The target is UPF0235 protein LBJ_1240 from Leptospira borgpetersenii serovar Hardjo-bovis.

Target sequence: MKFTVRVKPNSKKIFFRKEEDGSVTIAVREPALEGKANEAVIETISREMKIPKRKIRIVSGEKGKKKTIEIDP

Starting nanobody, numbered sequentially along the chain: QVQLQESGGGLVQAGGSLRLSCAKSGRTSRVSAMGWFRQAPGKEREFVAAINLLFGITNYADSVKGRFTILRDKGMNTAYLQMNSLEPEDTAVYYCAATLLLSVREEAFDFWGQGTQVTVSS

Here is the predicted structure of the unmutated complex.
């Protein structure tokens, strides 16, 4: 399945929530550096939803704060 | 503002089955996940199962995987825990929990039921 997240980097609070407009926000401690933020997003989804990391990919938006995530069945 | 009521607990012989129900009421439209936790006497409360209501993703503790199934009804006001092949080690108070977050970690769950006793005799 696919969904889009807005990434909030450099956050003191780590959270993963759905907003009223249907968008999903993920807040991570890591800075906005492309590689670090992408890894933090995958790790956060894996930990918070209890999904193995191998099932989680960023399929678009690797450079930006708006990323599309795919989770395997 | 979210209230949870468990039902369906009781005494069952090893190898038997029970279905727990958890009805949510109040301001439930923002509930994003529901879960089941359990606590045996003298032990810490532990995760059993959860369902993410947005994506339909289910998670199970290793100790119950293949035996327990978390389900939800069409209206998503009730979650169920179908417990098959019960063992004495499953004896515990079972708690329903709900969260407004997409997380299924125990710390994310803000609303808790009062618990229902499940006792599995050998």
């Amino acid at each position: 399945m696919k969904f889009t997240v807005r990434v909030k980097p450099n956050s003191k609070k780590i959270f993963f929530r759905k907003e009223e407009d249907g968008s999903v926000t993920i807040a991570v401690r890591e800075p906005a550096l492309e590689g670090k933020a992408n890894e933090a997003v995958i790790e956060t989804i894996s930990r918070e939803m209890k999904i193995p990391k191998r099932k989680i990919r960023i399929v678009s938006g690797e450079k930006g704060k708006k990323k599309t995530i795919e989770i395997d069945p | 503002q979210v209230q949870l009521q468990e039902s369906g607990g009781g005494l069952v012989q090893a190898g038997g089955s029970l279905r727990l129900s958890c009805a949510k009421s109040g301001r439930t439209s923002r509930v994003s996940a529901m879960g089941w936790f359990r606590q045996a006497p003298g032990k810490e409360r532990e995760f059993v199962a959860a369902i993410n209501l947005l994506f339909g993703i289910t998670n199970y503790a290793d100790s119950v995987k293949g035996r327990f199934t978390i389900l939800r009804d069409k209206g998503m006001n009730t979650a169920y825990l179908q417990m098959n092949s019960l063992e004495p080690e499953d004896t515990a108070v079972y708690y329903c929990a709900a969260t407004l977050l997409l997380s299924v970690r125990e710390e994310a769950f803000d609303f808790w039921g009062q618990g229902t006793q499940v006792t599995v005799s050998s």

All structures and outcomes here are computed predictions, and none has been checked by experiment.

The first round made the replacements Leu102Val + Ser103Phe in the nanobody's CDR3. Leu102 had shared a backbone hydrogen bond with target Phe16 and rested against Phe16, Arg17, Lys18 and Val24, while Ser103 had hydrogen-bonded to target Glu48. The pair was predicted to be damaging, so the starting design remained the reference, the best so far. The variant could not be placed reliably, but a shorter side chain at 102 and the lost hydroxyl at 103 were both plausible causes.

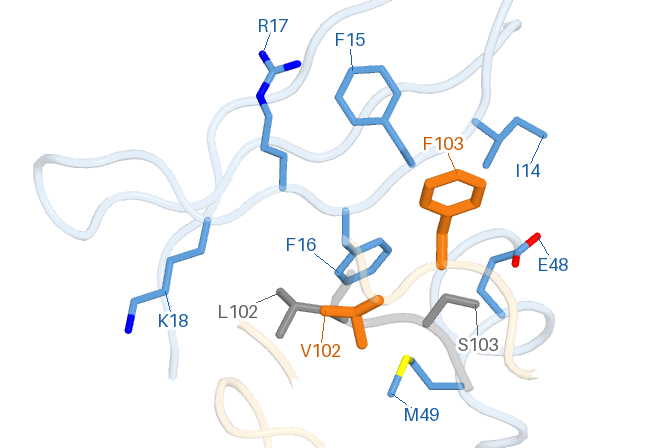
Leu102Val + Ser103Phe near target Phe16, Arg17, Lys18 and Glu48, with old side chains gray, new ones orange and target residues blue. Dashes in these pictures mark polar contacts in a single prediction; the description keeps to bonds found in a majority of the models.

Next came Ile57Val + Leu102Ser. Ile57, in CDR2, had touched target Met1 and Ile51, and Leu102 had lain along the Phe16 strand. Predicted affinity fell. The binding mode was uncertain, though both replacements removed nonpolar surface, which may have loosened the fit.

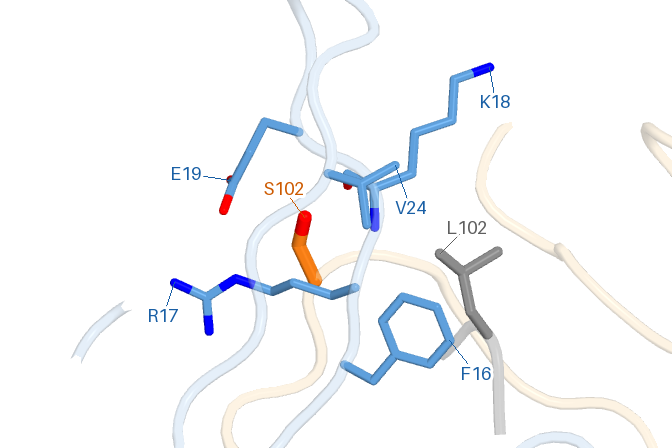
Leu102Ser, laid onto the earlier pose, with target Phe16, Arg17, Lys18 and Val24.

Leu54Ile altered a CDR2 residue that leaned on target Lys18. It was predicted to be tolerated, with no real gain, and the reference stayed. Isoleucine kept the contact, suggesting that either isomer could sit against the lysine's hydrocarbon stem.

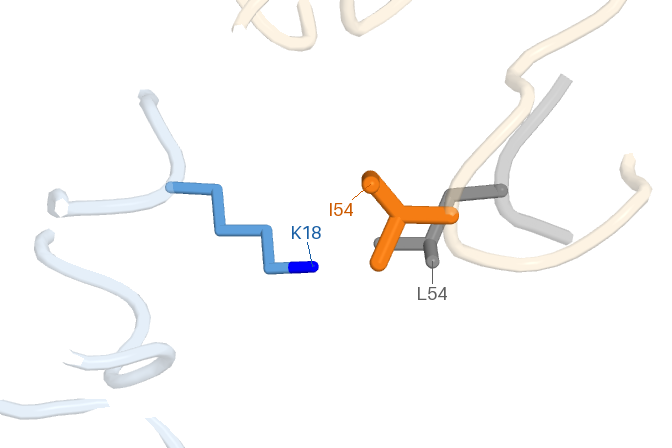
Leu54Ile beside target Lys18.

Ser103Gly + Arg105Ser changed two CDR3 residues facing target Glu48. The serine had hydrogen-bonded to it, and the arginine had formed a salt bridge with it while lying close to the like-charged target Arg47. The modelled interface deteriorated. No dependable pose emerged, but losing both side-chain partners of Glu48 was a likely reason.

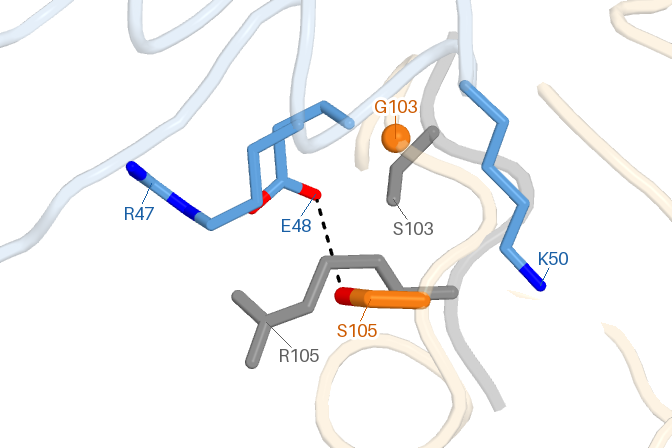
Ser103Gly + Arg105Ser with target Arg47, Glu48 and Lys50.

Gly56Asp added a charge at a CDR2 position with no steady target contact. The prediction came out about level, and the replacement was not kept. The variant's placement was uncertain, so little could be said about the aspartate's surroundings.

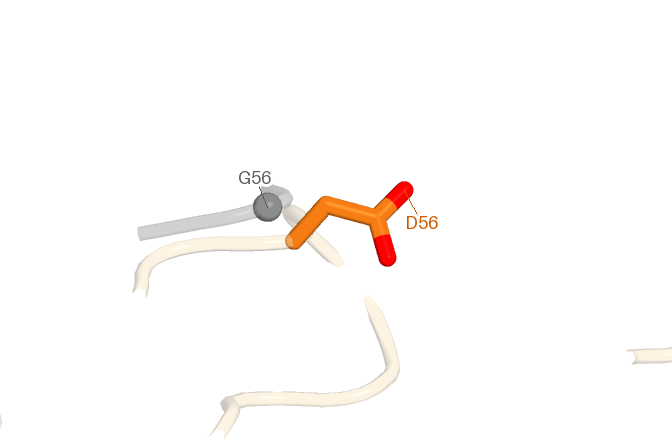
Gly56Asp, with no target residue near enough to be drawn.

Val104Ile enlarged a CDR3 residue that shared a backbone hydrogen bond with target Glu48 and touched Met49 and Lys50. This was predicted to be advantageous and became the reference. Ile104 kept the backbone bond and the Met49 contact, although it no longer touched Lys50, and binder Asn59 lost its hydrogen bond to the Lys50 backbone. A snugger fit against Met49 was possible, but the contacts alone did not explain the gain.

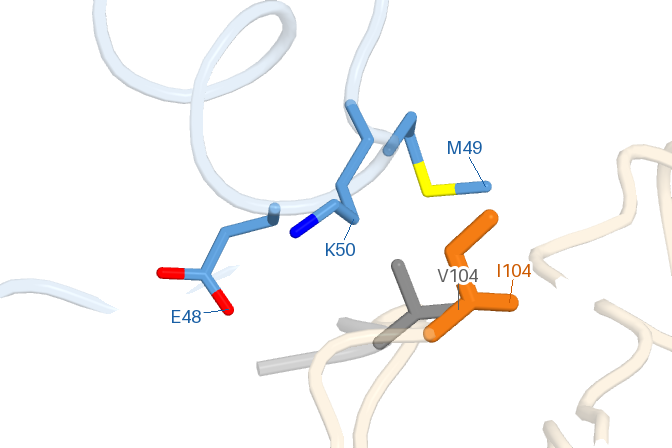
Val104Ile with target Glu48, Met49 and Lys50.

The following round combined Ser29Glu + Ile57Val. Ser29, in CDR1, had only grazed target Lys18 and Glu20, whereas Ile57 now lay against target Met1, Met49 and Ile51. The variant came out behind in the prediction. Glu29 merely brushed Lys18, and Val57 reached only Met49. Thinner coverage of this hydrophobic patch may have been the cost, though the glutamate could have contributed.

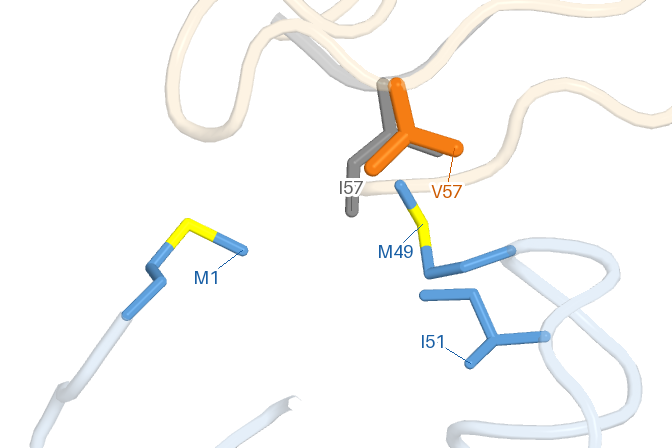
Ile57Val with target Met1, Met49 and Ile51.

Ser32Asp + Arg105Gly replaced a CDR1 serine at the edge of target Lys18 and the arginine paired with target Glu48. Predicted affinity fell sharply, and the complex could not be modelled with confidence. Glycine gave up the salt bridge and probably made CDR3 floppier, but its effect could not be separated from the aspartate's.

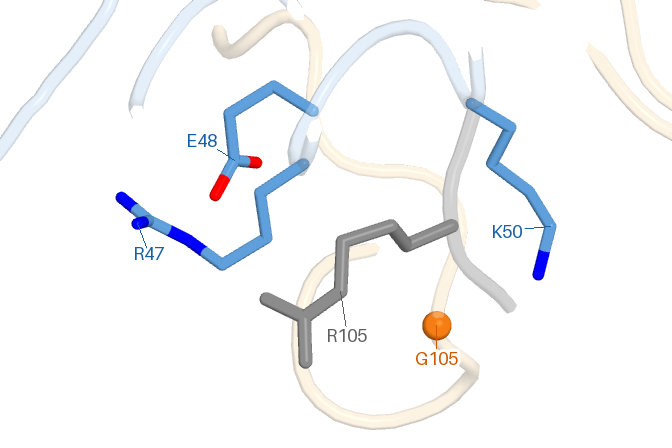
Arg105Gly, laid onto the earlier pose, with target Arg47, Glu48 and Lys50.

In Asn59Trp + Ile104Met, the outgoing CDR2 asparagine had touched target Lys50, and the isoleucine had sat against Met49 with its backbone bonded to Glu48. The combination was expected to hurt. With no trustworthy pose, crowding by the large indole and a looser fit from flexible methionine remained guesses.

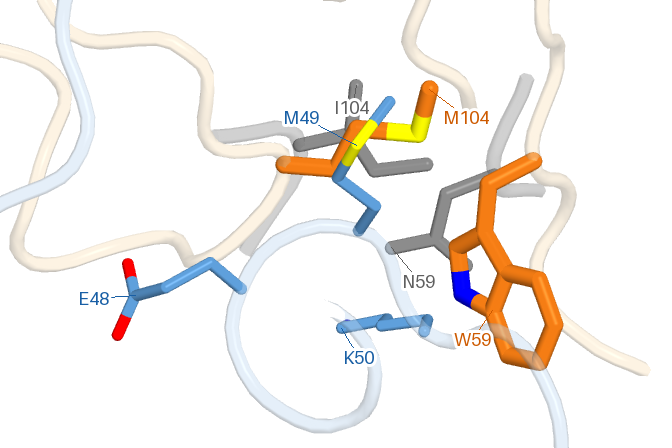
Asn59Trp + Ile104Met with target Glu48, Met49 and Lys50.

Ser103Arg changed only the serine that hydrogen-bonded to target Glu48. It was predicted to be severely damaging. The new contacts could not be established. Arginine might seem a natural partner for glutamate, but this position probably needed a small hydrogen-bond donor and had little room for a long one.

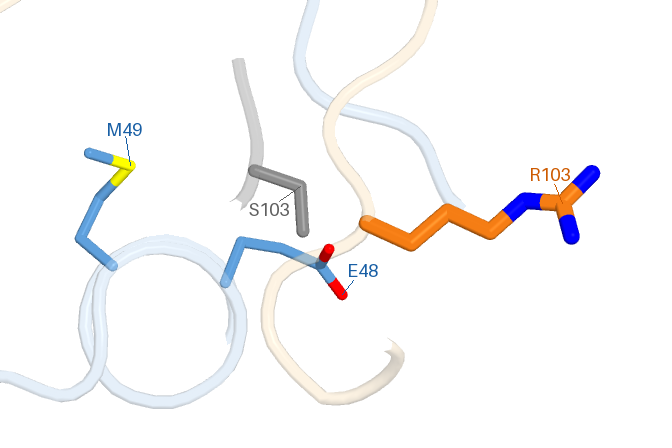
Ser103Arg, laid onto the earlier pose, with target Glu48 and Met49.

Asn52Asp + Phe55Trp made two changes in CDR2, where Asn52 had touched target Met49 and Phe55 had covered target Met1, Phe3 and Met49. Predicted affinity rose substantially, and both were carried into the new reference. Asp52 stayed against Met49, Trp55 added target Phe16 to the old contacts, and binder Ile104 regained Lys50. The wider ring may have filled the hydrophobic patch better, or the aspartate may have settled the loop. This round could not tell them apart.

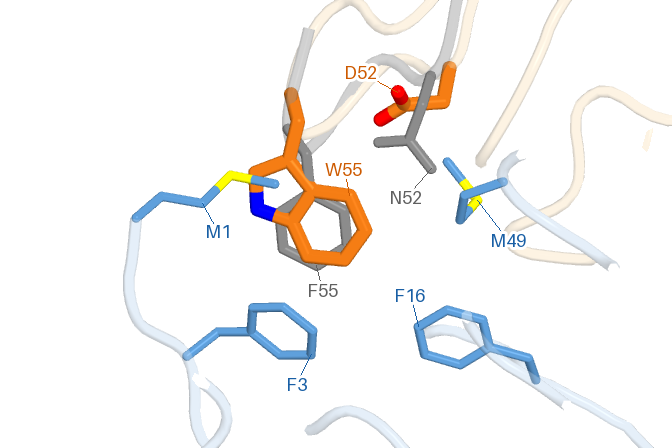
Asn52Asp + Phe55Trp with target Met1, Phe3, Phe16 and Met49.

Leu102Glu put an acid in place of the leucine, which at this stage touched target Phe16, Arg17 and Val24. The modelled interface deteriorated badly. Glu102 kept the backbone bond to Phe16 and traded Val24 for Met49, but formed no salt bridge with Arg17. Binder Ile104 lost Lys50, while Trp55 and Ile57 picked up target Val24 and Ile51. An unpaired charge among nonpolar side chains probably outweighed those additions.

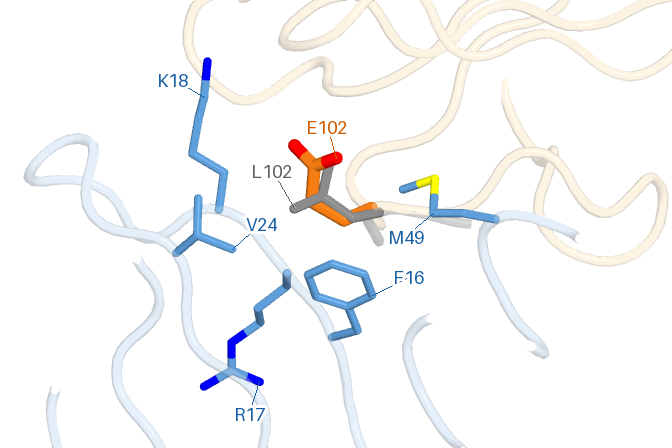
Leu102Glu with target Phe16, Arg17, Lys18, Val24 and Met49.

Leu54Phe + Arg105Pro changed the leucine beside target Lys18 and the arginine bridging to target Glu48. This variant finished far behind in the prediction, without a reliable pose. Proline removed the charge and may have distorted CDR3, although the bulkier ring at 54 could also have been at fault.

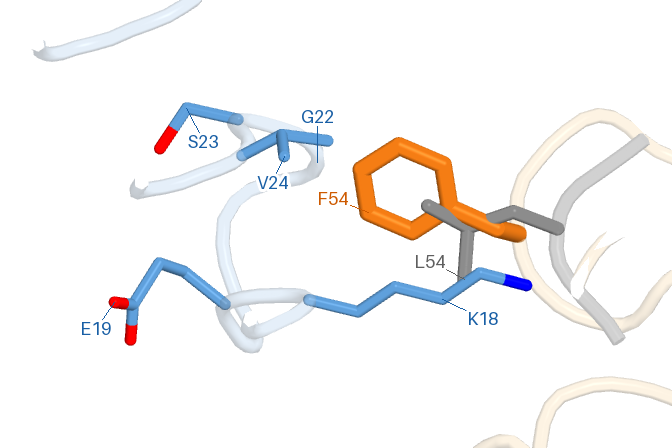
Leu54Phe with target Lys18, Glu19 and Val24.

Leu101Ile + Ser103Asp followed. Leu101, in CDR3, had made only glancing contact with target Phe15, Phe16 and Arg17, while Ser103 had its hydrogen bond to Glu48. The pair was expected to hurt considerably. Its geometry was unresolved, but an aspartate next to Glu48 would plausibly turn a hydrogen bond into repulsion. The isoleucine's share was unknown.

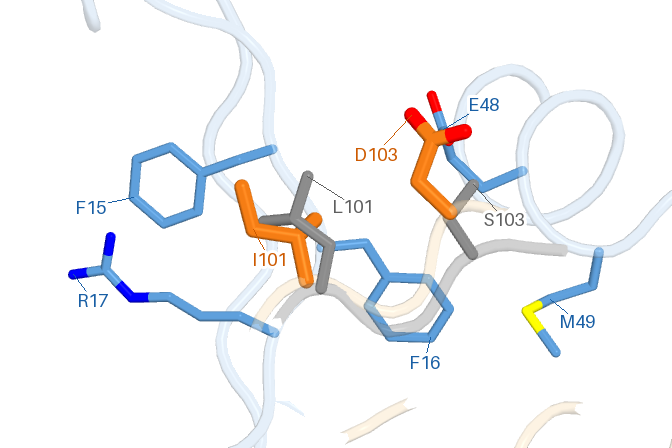
Leu101Ile + Ser103Asp, laid onto the earlier pose, with target Phe15, Phe16, Arg17 and Glu48.

Ser32Gln + Trp55Phe lengthened the serine that skimmed target Lys18 and restored phenylalanine where tryptophan had covered target Met1, Phe3, Phe16 and Met49. The modelled interface improved, making this the reference. Gln32 lay against Lys18 and hydrogen-bonded to its backbone, while Phe55 held Met1, Phe3 and Phe16 but not Met49. Elsewhere, binder Leu101 settled onto target Arg17 and Leu102 left Val24. Binder Arg30 moved away from the like-charged Arg17 and lost some close contact with target Glu20. Glutamine's reach was a plausible source of the gain, though it was not tested alone. Tryptophan was evidently dispensable in this setting.

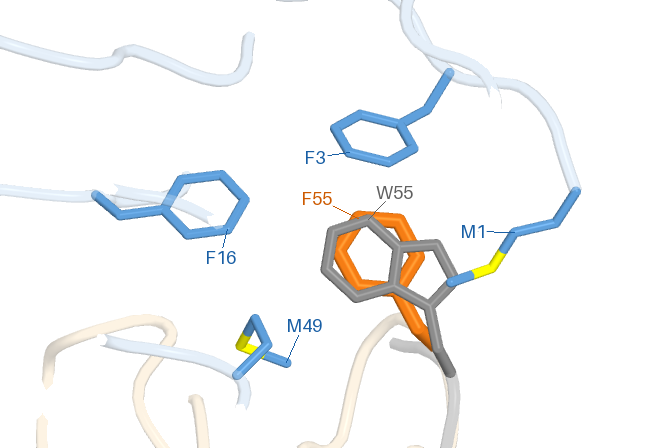
Trp55Phe with target Met1, Phe3, Phe16 and Met49.

Leu102Ile moved the branch point of a side chain now resting on target Phe16, Arg17 and Lys18. Predicted affinity dropped. Ile102 kept those contacts and the backbone bond, and even added Val24 and Met49. However, binder Gln32 lost its hydrogen bond, Phe55 left Phe16, Leu101 left Arg17, and Arg30 came near Arg17 again. Branching close to the backbone seemed to unsettle the neighbours.

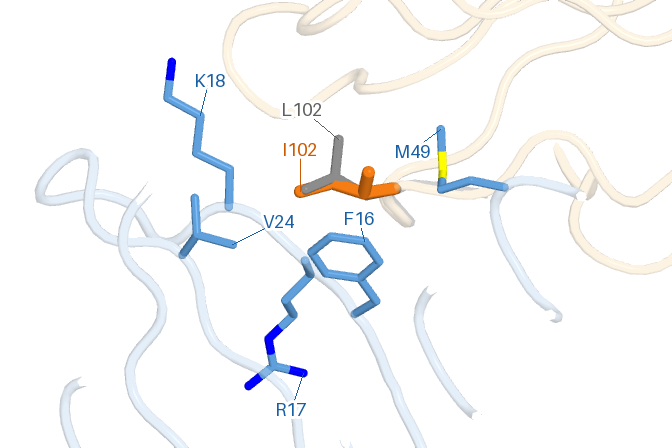
Leu102Ile with target Phe16, Arg17, Lys18, Val24 and Met49.

Leu100Glu + Leu102Gln made two CDR3 leucines polar. The first had scarcely reached target Arg17, and the second had spanned Phe16, Arg17 and Lys18. The result was predicted to be damaging. Glu100 remained marginal, and Gln102 kept the backbone bond but touched only Phe16 and Met49. Binder Phe55 and Leu101 lost Phe16 and Arg17, respectively. Glutamine was probably a poor match for this nonpolar site, though Glu100 may have played a part.

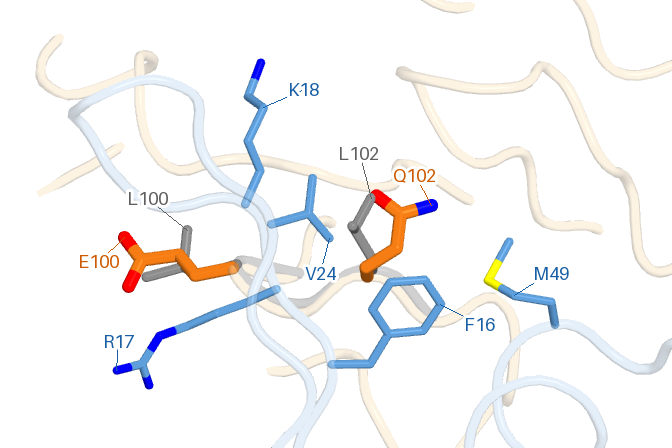
Leu100Glu + Leu102Gln with target Phe16, Arg17, Lys18 and Met49.

Leu102Tyr placed an aromatic ring where the leucine met target Phe16, Arg17 and Lys18. It came out far behind in the prediction. Tyr102 kept these contacts and the backbone bond and added Val24, and binder Ile57 reached target Ile51, but Gln32 lost its hydrogen bond to Lys18. The ring may have been too bulky, although the contacts did not account for so large a drop.

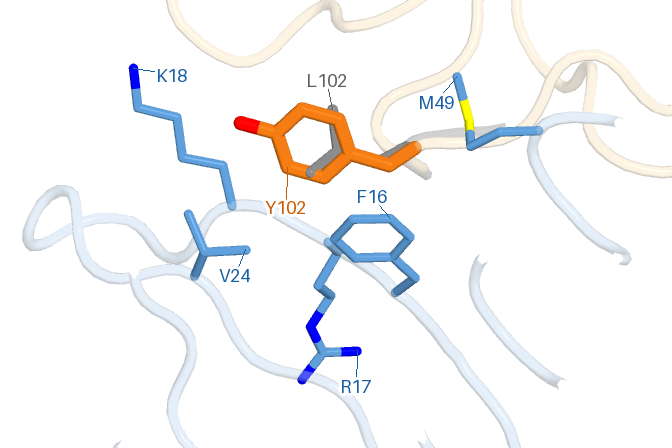
Leu102Tyr with target Phe16, Arg17, Lys18, Val24 and Met49.

The best design overall carried Ser32Gln + Asn52Asp + Val104Ile, with position 55 back at phenylalanine. It came out far ahead of the start in the prediction, and its interface was modelled with confidence.

Final sequence: QVQLQESGGGLVQAGGSLRLSCAKSGRTSRVQAMGWFRQAPGKEREFVAAIDLLFGITNYADSVKGRFTILRDKGMNTAYLQMNSLEPEDTAVYYCAATLLLSIREEAFDFWGQGTQVTVSS

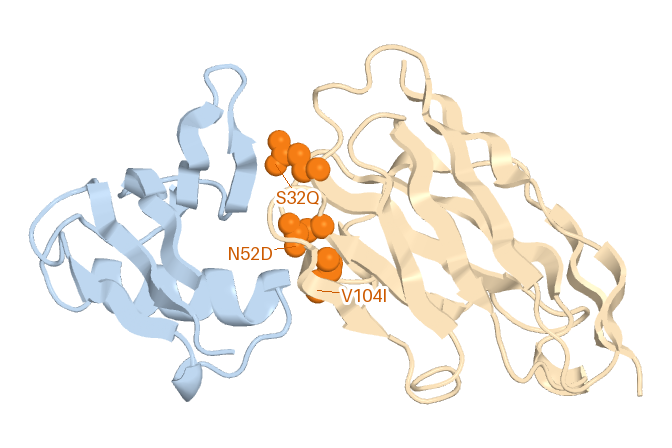
The final complex, with the target pale blue, the binder pale orange and the side chains that differ from the start as orange spheres.

For this target, the predictions favor a CDR3 held by backbone hydrogen bonds from binder position 102 to target Phe16 and from 104 to target Glu48. Leucine suited 102 best, since even its isomer fell behind, and isoleucine beat valine at 104 beside target Met49. Target Glu48 appears to want a small donor such as serine at 103 and an arginine at 105, although the arginine was only ever replaced alongside another residue.

Around that core, the predictions favor an aromatic ring at binder position 55 and isoleucine at 57 over the hydrophobic patch of target Met1, Phe3, Phe16 and Met49. Leucine or isoleucine served at 54 beside target Lys18. Asp52 against target Met49 and Gln32 reaching the Lys18 backbone both belonged to improved designs, though neither was isolated. The changes to avoid are charged, polar or differently shaped side chains at 102, bulk or acid at 103, and loss of the salt bridge at 105. Extra contacts at one position were no guarantee of better predicted affinity when neighbouring residues lost theirs.